The target is a polymerase nucleotidyl transferase domain-containing protein: MDKKYILDKLSQIDKNKYGIFEIGLFGSYAKDSADDDSDIDILVKLEFRKGMYQNFCELHKELEKSFNRKVDLIEKGTFDYKIKNNNVKEYKEKIKEEILGSVIYV

The starting design is a helical minibinder of 83 residues: SERERLREELGDLFEEFADHPDDEARLRRLAERVAEIIERLDPEVARLIAEAVENGNPREAISHAISFNAPGDPGKGVRIALR

Predicted complex (target, then binder):
């Protein structure tokens, strides 16, 4: 299991089937620091509409079947902080920058 | 099972509210109801969702809730966003 294999498989996903705007690899595989026990970390941006929840669940199942490995699938809206909301903590911004700065989109 | 039933309830809620993606009041209501369901499965994730709503970020809250339903390790996607 390596980065190029994962990216190739992600590029084969039918984006229209799941309502995918963006899909990419992040985490240890994207940073070339993964080992044989590492989970695969995938970031996805889905169209927000009827069926979105089902699409997420079905995509996750397809990814885990395709890789025969646990997949951590995150919907990109988890990083949609309102800039005028001063309650956003510095550590959240650092995590967002680390993930979004390292993600490899296909 | 209790877990499967709660996931179906989550699915029904998303179908009910997702028709109006620009209606922030409906998104806030959706996020609050989802947090109530998730409280029964993972109180830590429910607290994170409620915090996002309180901070005026209902779309973030909804995305946490969507990511919660990873098979085999519920809440992992939300916890990854906090590591």
């Amino acid at each position: 299991m390596d980065k190029k294999y994962i990216l190739d498989k992600l590029s084969q996903i039918d984006k229209n089937k799941y309502g995918i705007f963006e899909i990419g690899l992040f985490g240890s595989y994207a940073k070339d620091s993964a080992d044989d026990d590492s989970d695969i970390d995938i970031l996805v941006k889905l169209e927000f509409r009827k069926g979105m929840y089902q699409n997420f669940c079905e995509l996750h199942k397809e990814l885990e079947k395709s890789f025969n490995r646990k997949v951590d699938l995150i919907e990109k809206g988890t990083f949609d902080y309102k800039i005028k909301n001063n309650n956003v903590k510095e550590y959240k911004e650092k995590i967002k920058e680390e993930i979004l700065g390292s993600v490899i989109y296909v | 099972s209790e877990r499967e039933r709660l996931r179906e309830e989550l699915g029904d809620l998303f179908e009910e509210f997702a028709d109006h993606p620009d209606d922030e009041a409906r998104l806030r209501r959706l996020a609050e109801r989802v947090a109530e369901i998730i409280e029964r499965l993972d109180p830590e994730v429910a607290r994170l969702i409620a915090e996002a709503v309180e901070n005026g970020n209902p779309r973030e809250a909804i995305s946490h809730a969507i990511s919660f339903n990873a098979p085999g390790d519920p809440g992992k996607g939300v916890r990854i966003a906090l590591r």

The site on the target combines a hydrophobic patch (F48, M52, Y53, F56) with the strand around D72 and a more polar region near T78, Y81 and K82. The binder meets it mainly through helices 1 and 4. All structures and outcomes here come from computation, and nothing said about binding has been measured. Each variant makes one substitution in the running best, which is initially the starting design.

Problem: What does F17A, which removes an aromatic ring from binder helix 1, do to the design?

Solution: It scores above the starting design and becomes the running best. F17 has no stable contact with the target, while A17 just grazes target F48. Binder E15 shifts its packing from target K50 to G51 and Y53, although binder L10 leaves Y53 and binder E24 loses its salt bridge to target K82. The smaller side chain may let helix 1 settle more favorably.

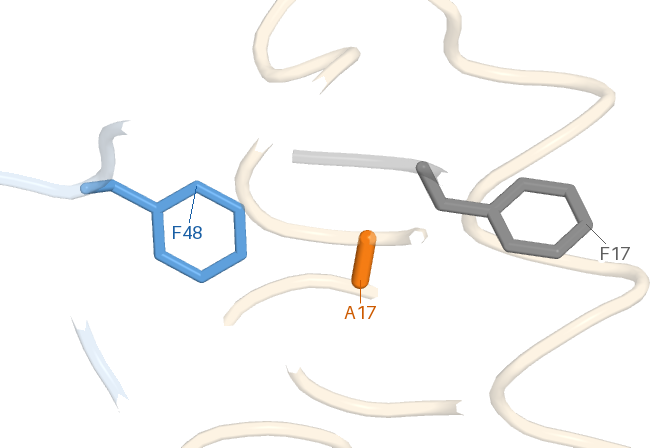
F17A beside target F48, with the old side chain in gray, the new one in orange and the target in blue. Throughout, dashed lines are the polar contacts of just the one model drawn; the text counts only contacts that most of the models share.

Problem: How does I66F, a larger hydrophobic residue in helix 4, fare?

Solution: It scores far below the running best. I66 lies against target M52, Y53 and F56, whereas the phenylalanine variant cannot be placed reliably. A rigid ring probably fits this patch less well than branched isoleucine does.

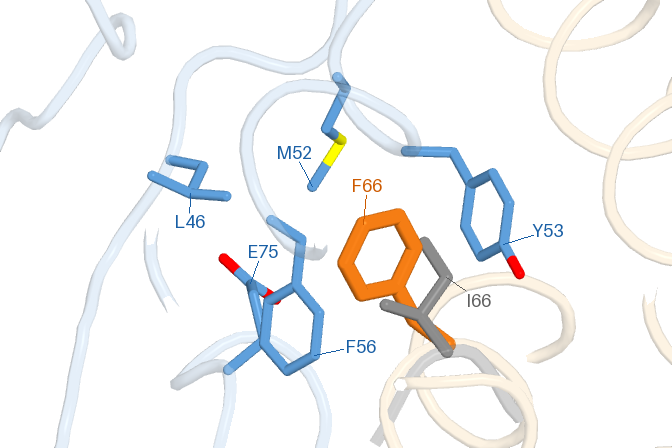
I66F with target L46, M52, Y53, F56 and E75.

Problem: What if the same position becomes small and polar, as in I66S?

Solution: This is expected to reduce affinity sharply, so I66 stays. No dependable binding arrangement emerges. Serine presumably offers too little nonpolar surface to replace isoleucine against target M52, Y53 and F56.

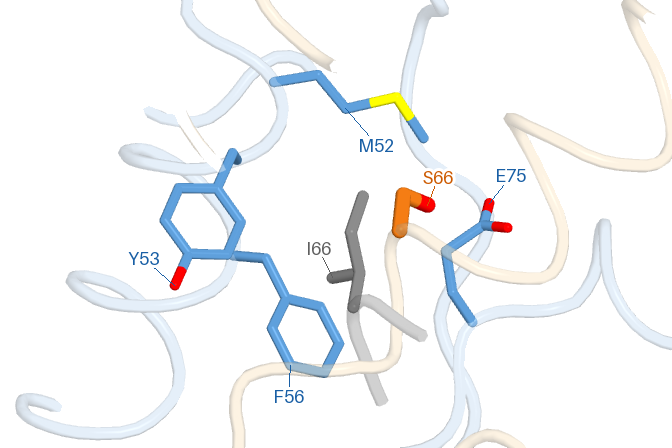
I66S with target M52, Y53, F56 and E75.

Problem: R59S shortens a charged side chain in helix 4. What follows?

Solution: The variant scores far below the running best, and its position on the target is uncertain. R59 rests against target F48. Arginine has a long carbon stem and a flat end, both able to cover an aromatic ring, and serine likely cannot reach that far.

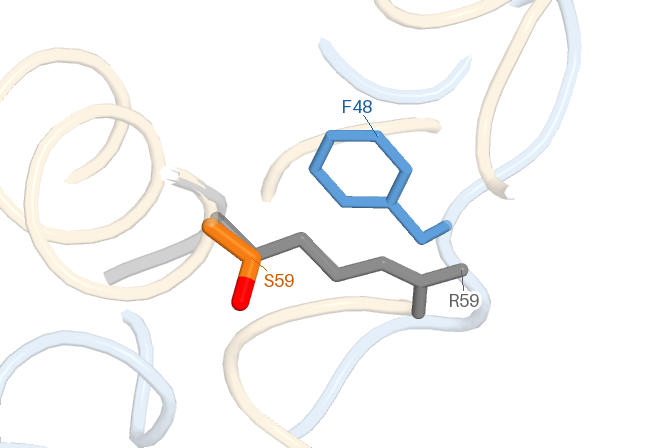
R59S near target F48, with the variant laid onto the earlier design's pose.

Problem: What comes of A70W, which puts a large ring system in helix 4?

Solution: A large reduction in affinity is expected. The methyl group of A70 touches target F56, while the tryptophan variant finds no convincing fit. The space between helix and target may be too tight for it.

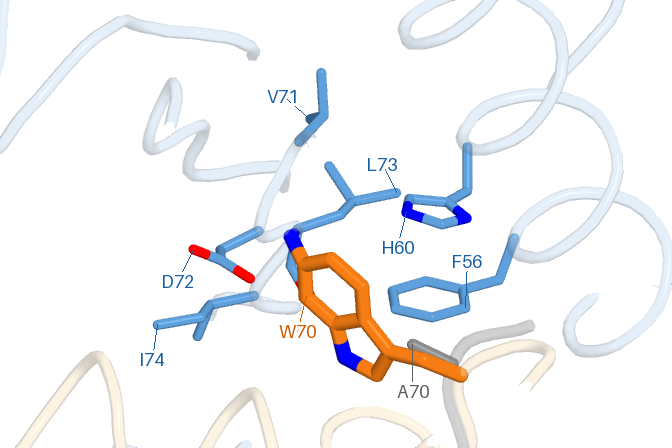
A70W with target F56, H60, V71, D72, L73 and I74.

Problem: Next door, N69M exchanges an amide for a nonpolar chain. How does it compare?

Solution: It scores below the running best. N69 hydrogen-bonds to target Y53 through both backbone and side chain, but M69 only leans against that tyrosine. Contacts elsewhere are both gained and lost, so the missing hydrogen bonds are a plausible cause, though perhaps not the only one.

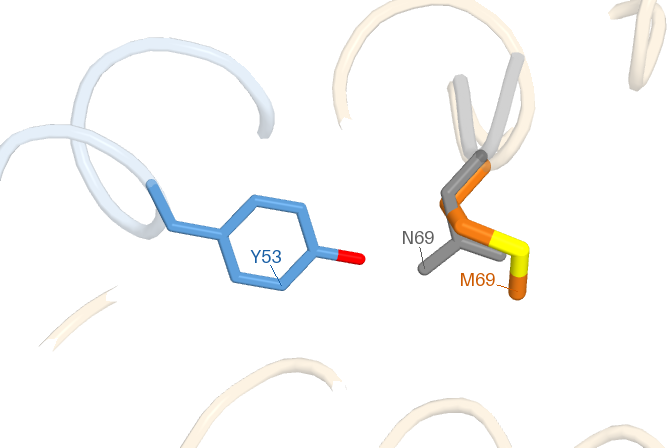
N69M beside target Y53.

Problem: Back in helix 1, what is the effect of A17V?

Solution: It is expected to reduce affinity, and A17 is retained. Where alanine only brushes target F48, valine packs against F48 and M52. However, binder P21 and L27 both lose contact with F48, and binder E15 stops packing against target Y53. Added bulk here seems to make local contacts at its neighbors' expense.

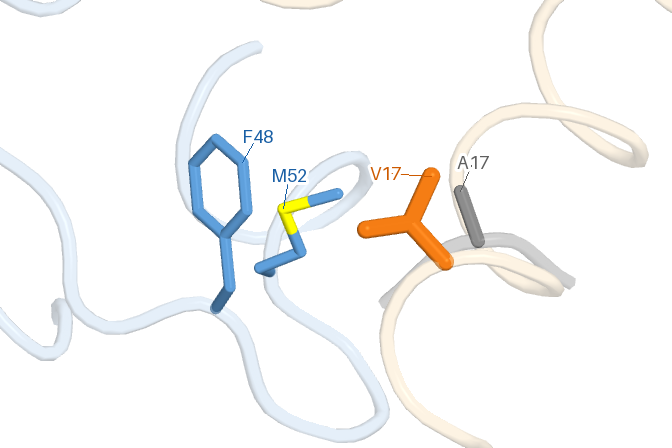
A17V with target F48 and M52.

Problem: How does the design respond to N57W, in the loop before helix 4?

Solution: It scores far below the running best, with no trustworthy bound structure. N57 makes only glancing contact with target Y81 and K82, which does not explain so large a drop. Tryptophan might crowd the site or disturb the turn.

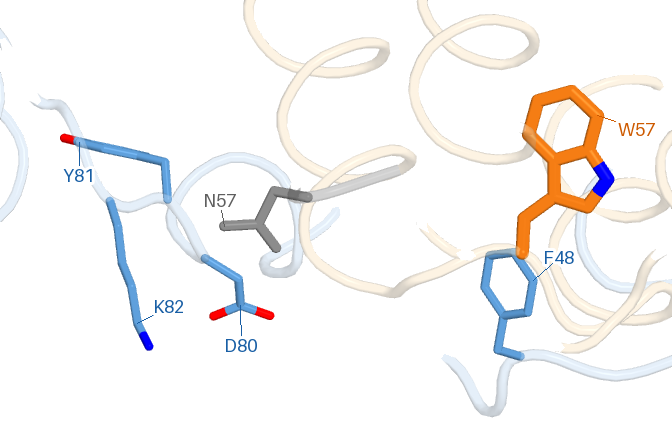
N57W with target F48, D80, Y81 and K82, the variant laid onto the earlier design's pose.

Problem: What about N55Y, nearby in helix 3?

Solution: It scores about level with the running best and is not carried forward. Either residue lies against target K84. Tyrosine gives up the hydrogen bond to the backbone of target K82, and binder L27 leaves target F48, while binder E60 gains a bond to the backbone of target Y81. These changes may roughly cancel.

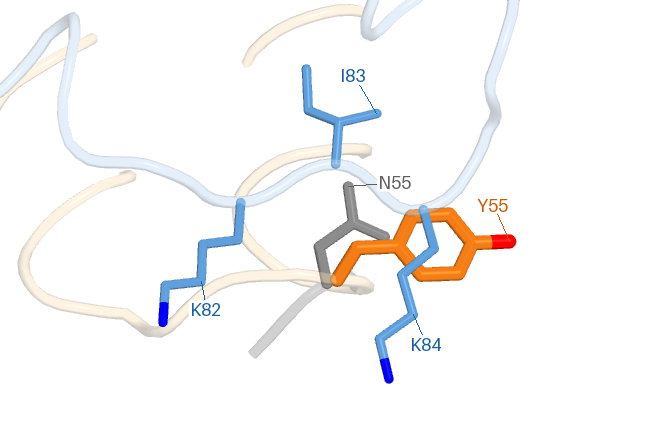
N55Y with target K82, I83 and K84.

Problem: A17R brings a long, positive side chain into helix 1. Where does it rank?

Solution: It scores far below the running best. Alanine sits lightly by target F48, and with arginine the complex cannot be modelled confidently. Bulk is a likely cause, since phenylalanine and valine also trail alanine, and repulsion from target R49 could add to it.

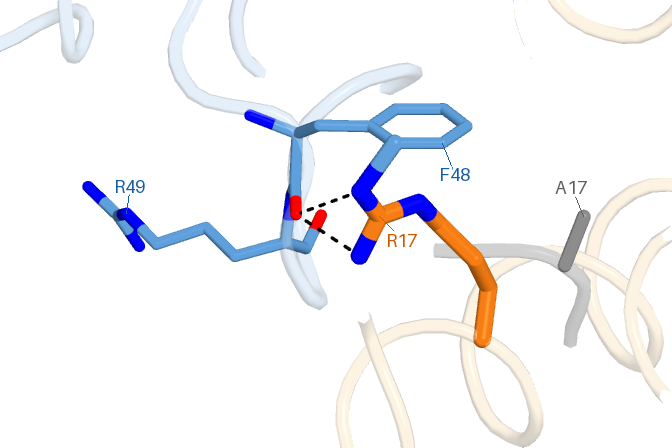
A17R with target F48 and R49.

Problem: One residue along, what does A18L do?

Solution: It is expected to enhance affinity and becomes the running best. A18 touches target R49 and shares a backbone hydrogen bond with target K50. Leucine keeps both and also reaches target F48, M52 and Y53, while binder P21 gains contact with R49. Covering this hydrophobic patch apparently outweighs the loss of hydrogen bonds from binder E15 to the backbone of target G51 and Y53.

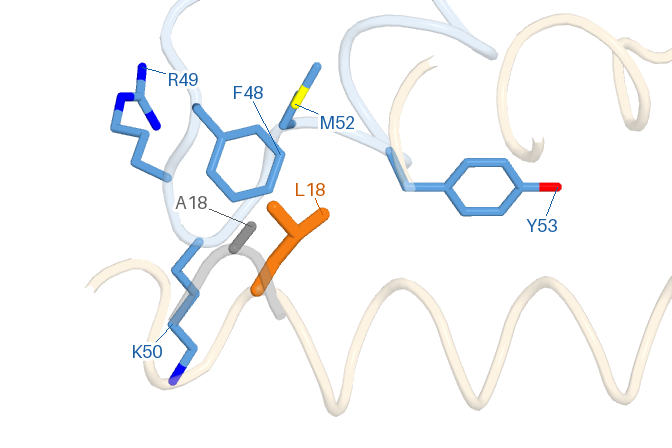
A18L with target F48, R49, K50, M52 and Y53.

Problem: What happens with P21E, in the loop after helix 1?

Solution: Affinity is expected to fall steeply. P21 nestles against target F48 and R49, and the glutamate variant has no clear placement. Although glutamate could in principle pair with R49, proline's nonpolar ring and its hold on the loop probably matter more.

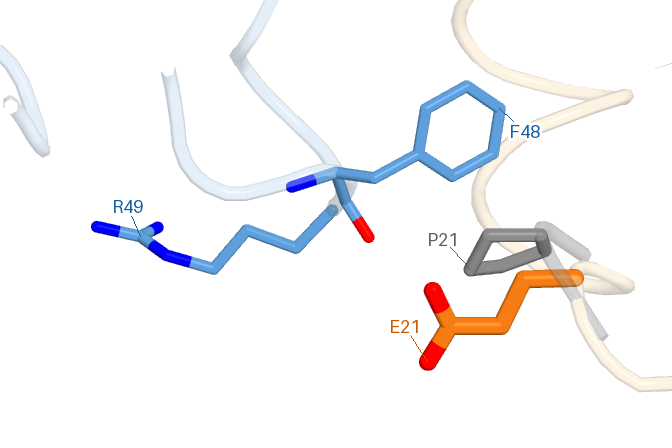
P21E with target F48 and R49.

Problem: P71N replaces another proline, at the end of helix 4. How does it fare?

Solution: It scores far above the running best and takes its place. P71 only skims target H60. N71 hydrogen-bonds to H60 and to the backbone of target L73. An amide can both donate and accept hydrogen bonds, which appears to suit this spot between a target helix and strand.

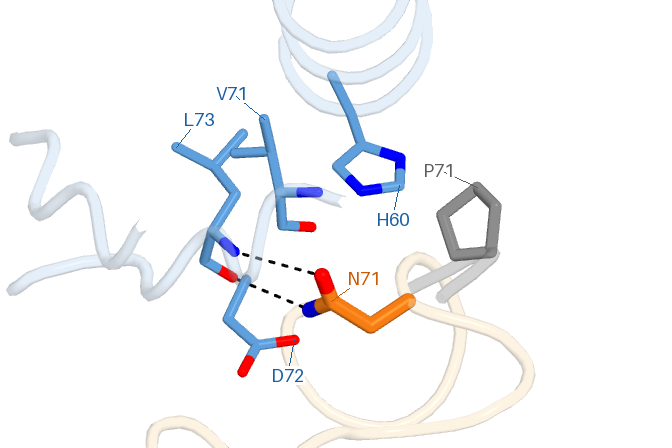
P71N with target H60, V71, D72 and L73.

Problem: What does L18D, placing an acid in helix 1, do to predicted affinity?

Solution: It is expected to reduce it greatly. D18 touches target K50 and hydrogen-bonds to the backbone of G51 and M52, but leucine's packing against target F48, R49, M52 and Y53 is gone. The new polar bonds seem a poor exchange for that nonpolar cover.

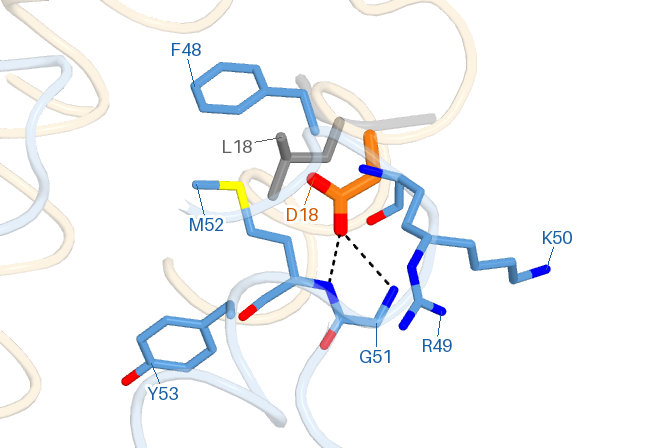
L18D with target F48, R49, K50, G51, M52 and Y53.

Problem: With L18 and N71 now in the binder, how does I66S compare?

Solution: Again it scores far below the running best, without a reliable bound arrangement. I66 still contacts target M52, Y53 and F56 in the running best, and the gains elsewhere evidently do not make that packing dispensable.

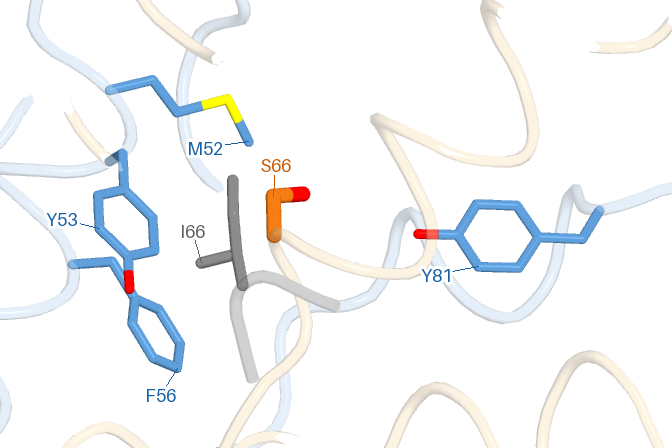
I66S with target M52, Y53, F56 and Y81.

Problem: What results from N71E, which swaps the amide ending helix 4 for a longer acid?

Solution: The variant scores far below the running best, so N71 stays. The hydrogen bonds to target H60 and L73 vanish, and E71 makes no lasting contact. Binder D73 and V78 also lose contacts with target K70 and D72, respectively. Gains elsewhere, including a salt bridge from binder D19 to target K50, do not compensate. Glutamate may be too long, and its charged side chain cannot donate a hydrogen bond.

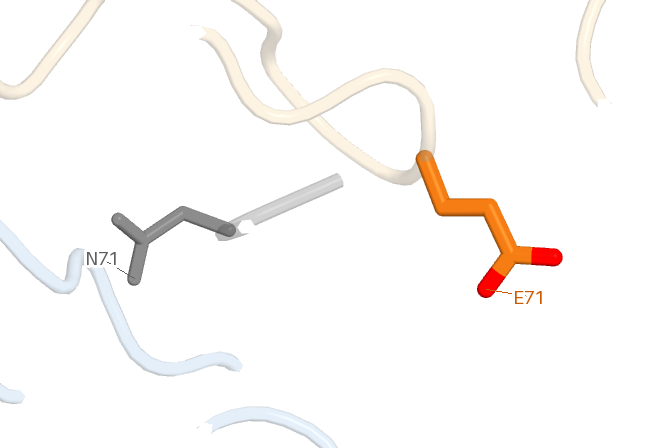
N71E with the old binder laid onto the new pose and no target residue close enough to be drawn.

The overall best design carries F17A, A18L and P71N: SERERLREELGDLFEEALDHPDDEARLRRLAERVAEIIERLDPEVARLIAEAVENGNPREAISHAISFNANGDPGKGVRIALR

It scores far above the starting design, and its interface is predicted with confidence.

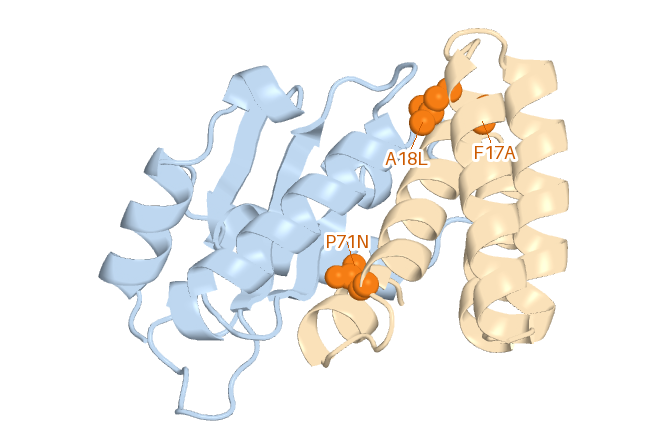
The final complex, with the target in pale blue, the binder in pale orange and the side chains that differ from the start as orange spheres.

What, then, does this target want from a binder? The predictions favor well-fitted aliphatic side chains on its hydrophobic patch: leucine at binder position 18 against target F48, M52 and Y53, and isoleucine at 66 against M52, Y53 and F56. Binder P21 and R59 help cover target F48. Beside this core, they favor asparagine at 69, bonding to target Y53, and at 71, bonding to target H60 and the L73 backbone.

They also favor keeping binder positions 17 and 70 small, with alanine at both. They disfavor phenylalanine at 66, tryptophan at 57, serine at 59 or 66, and the acids tried at 18, 21 and 71. Position 55 accepts asparagine or tyrosine about equally.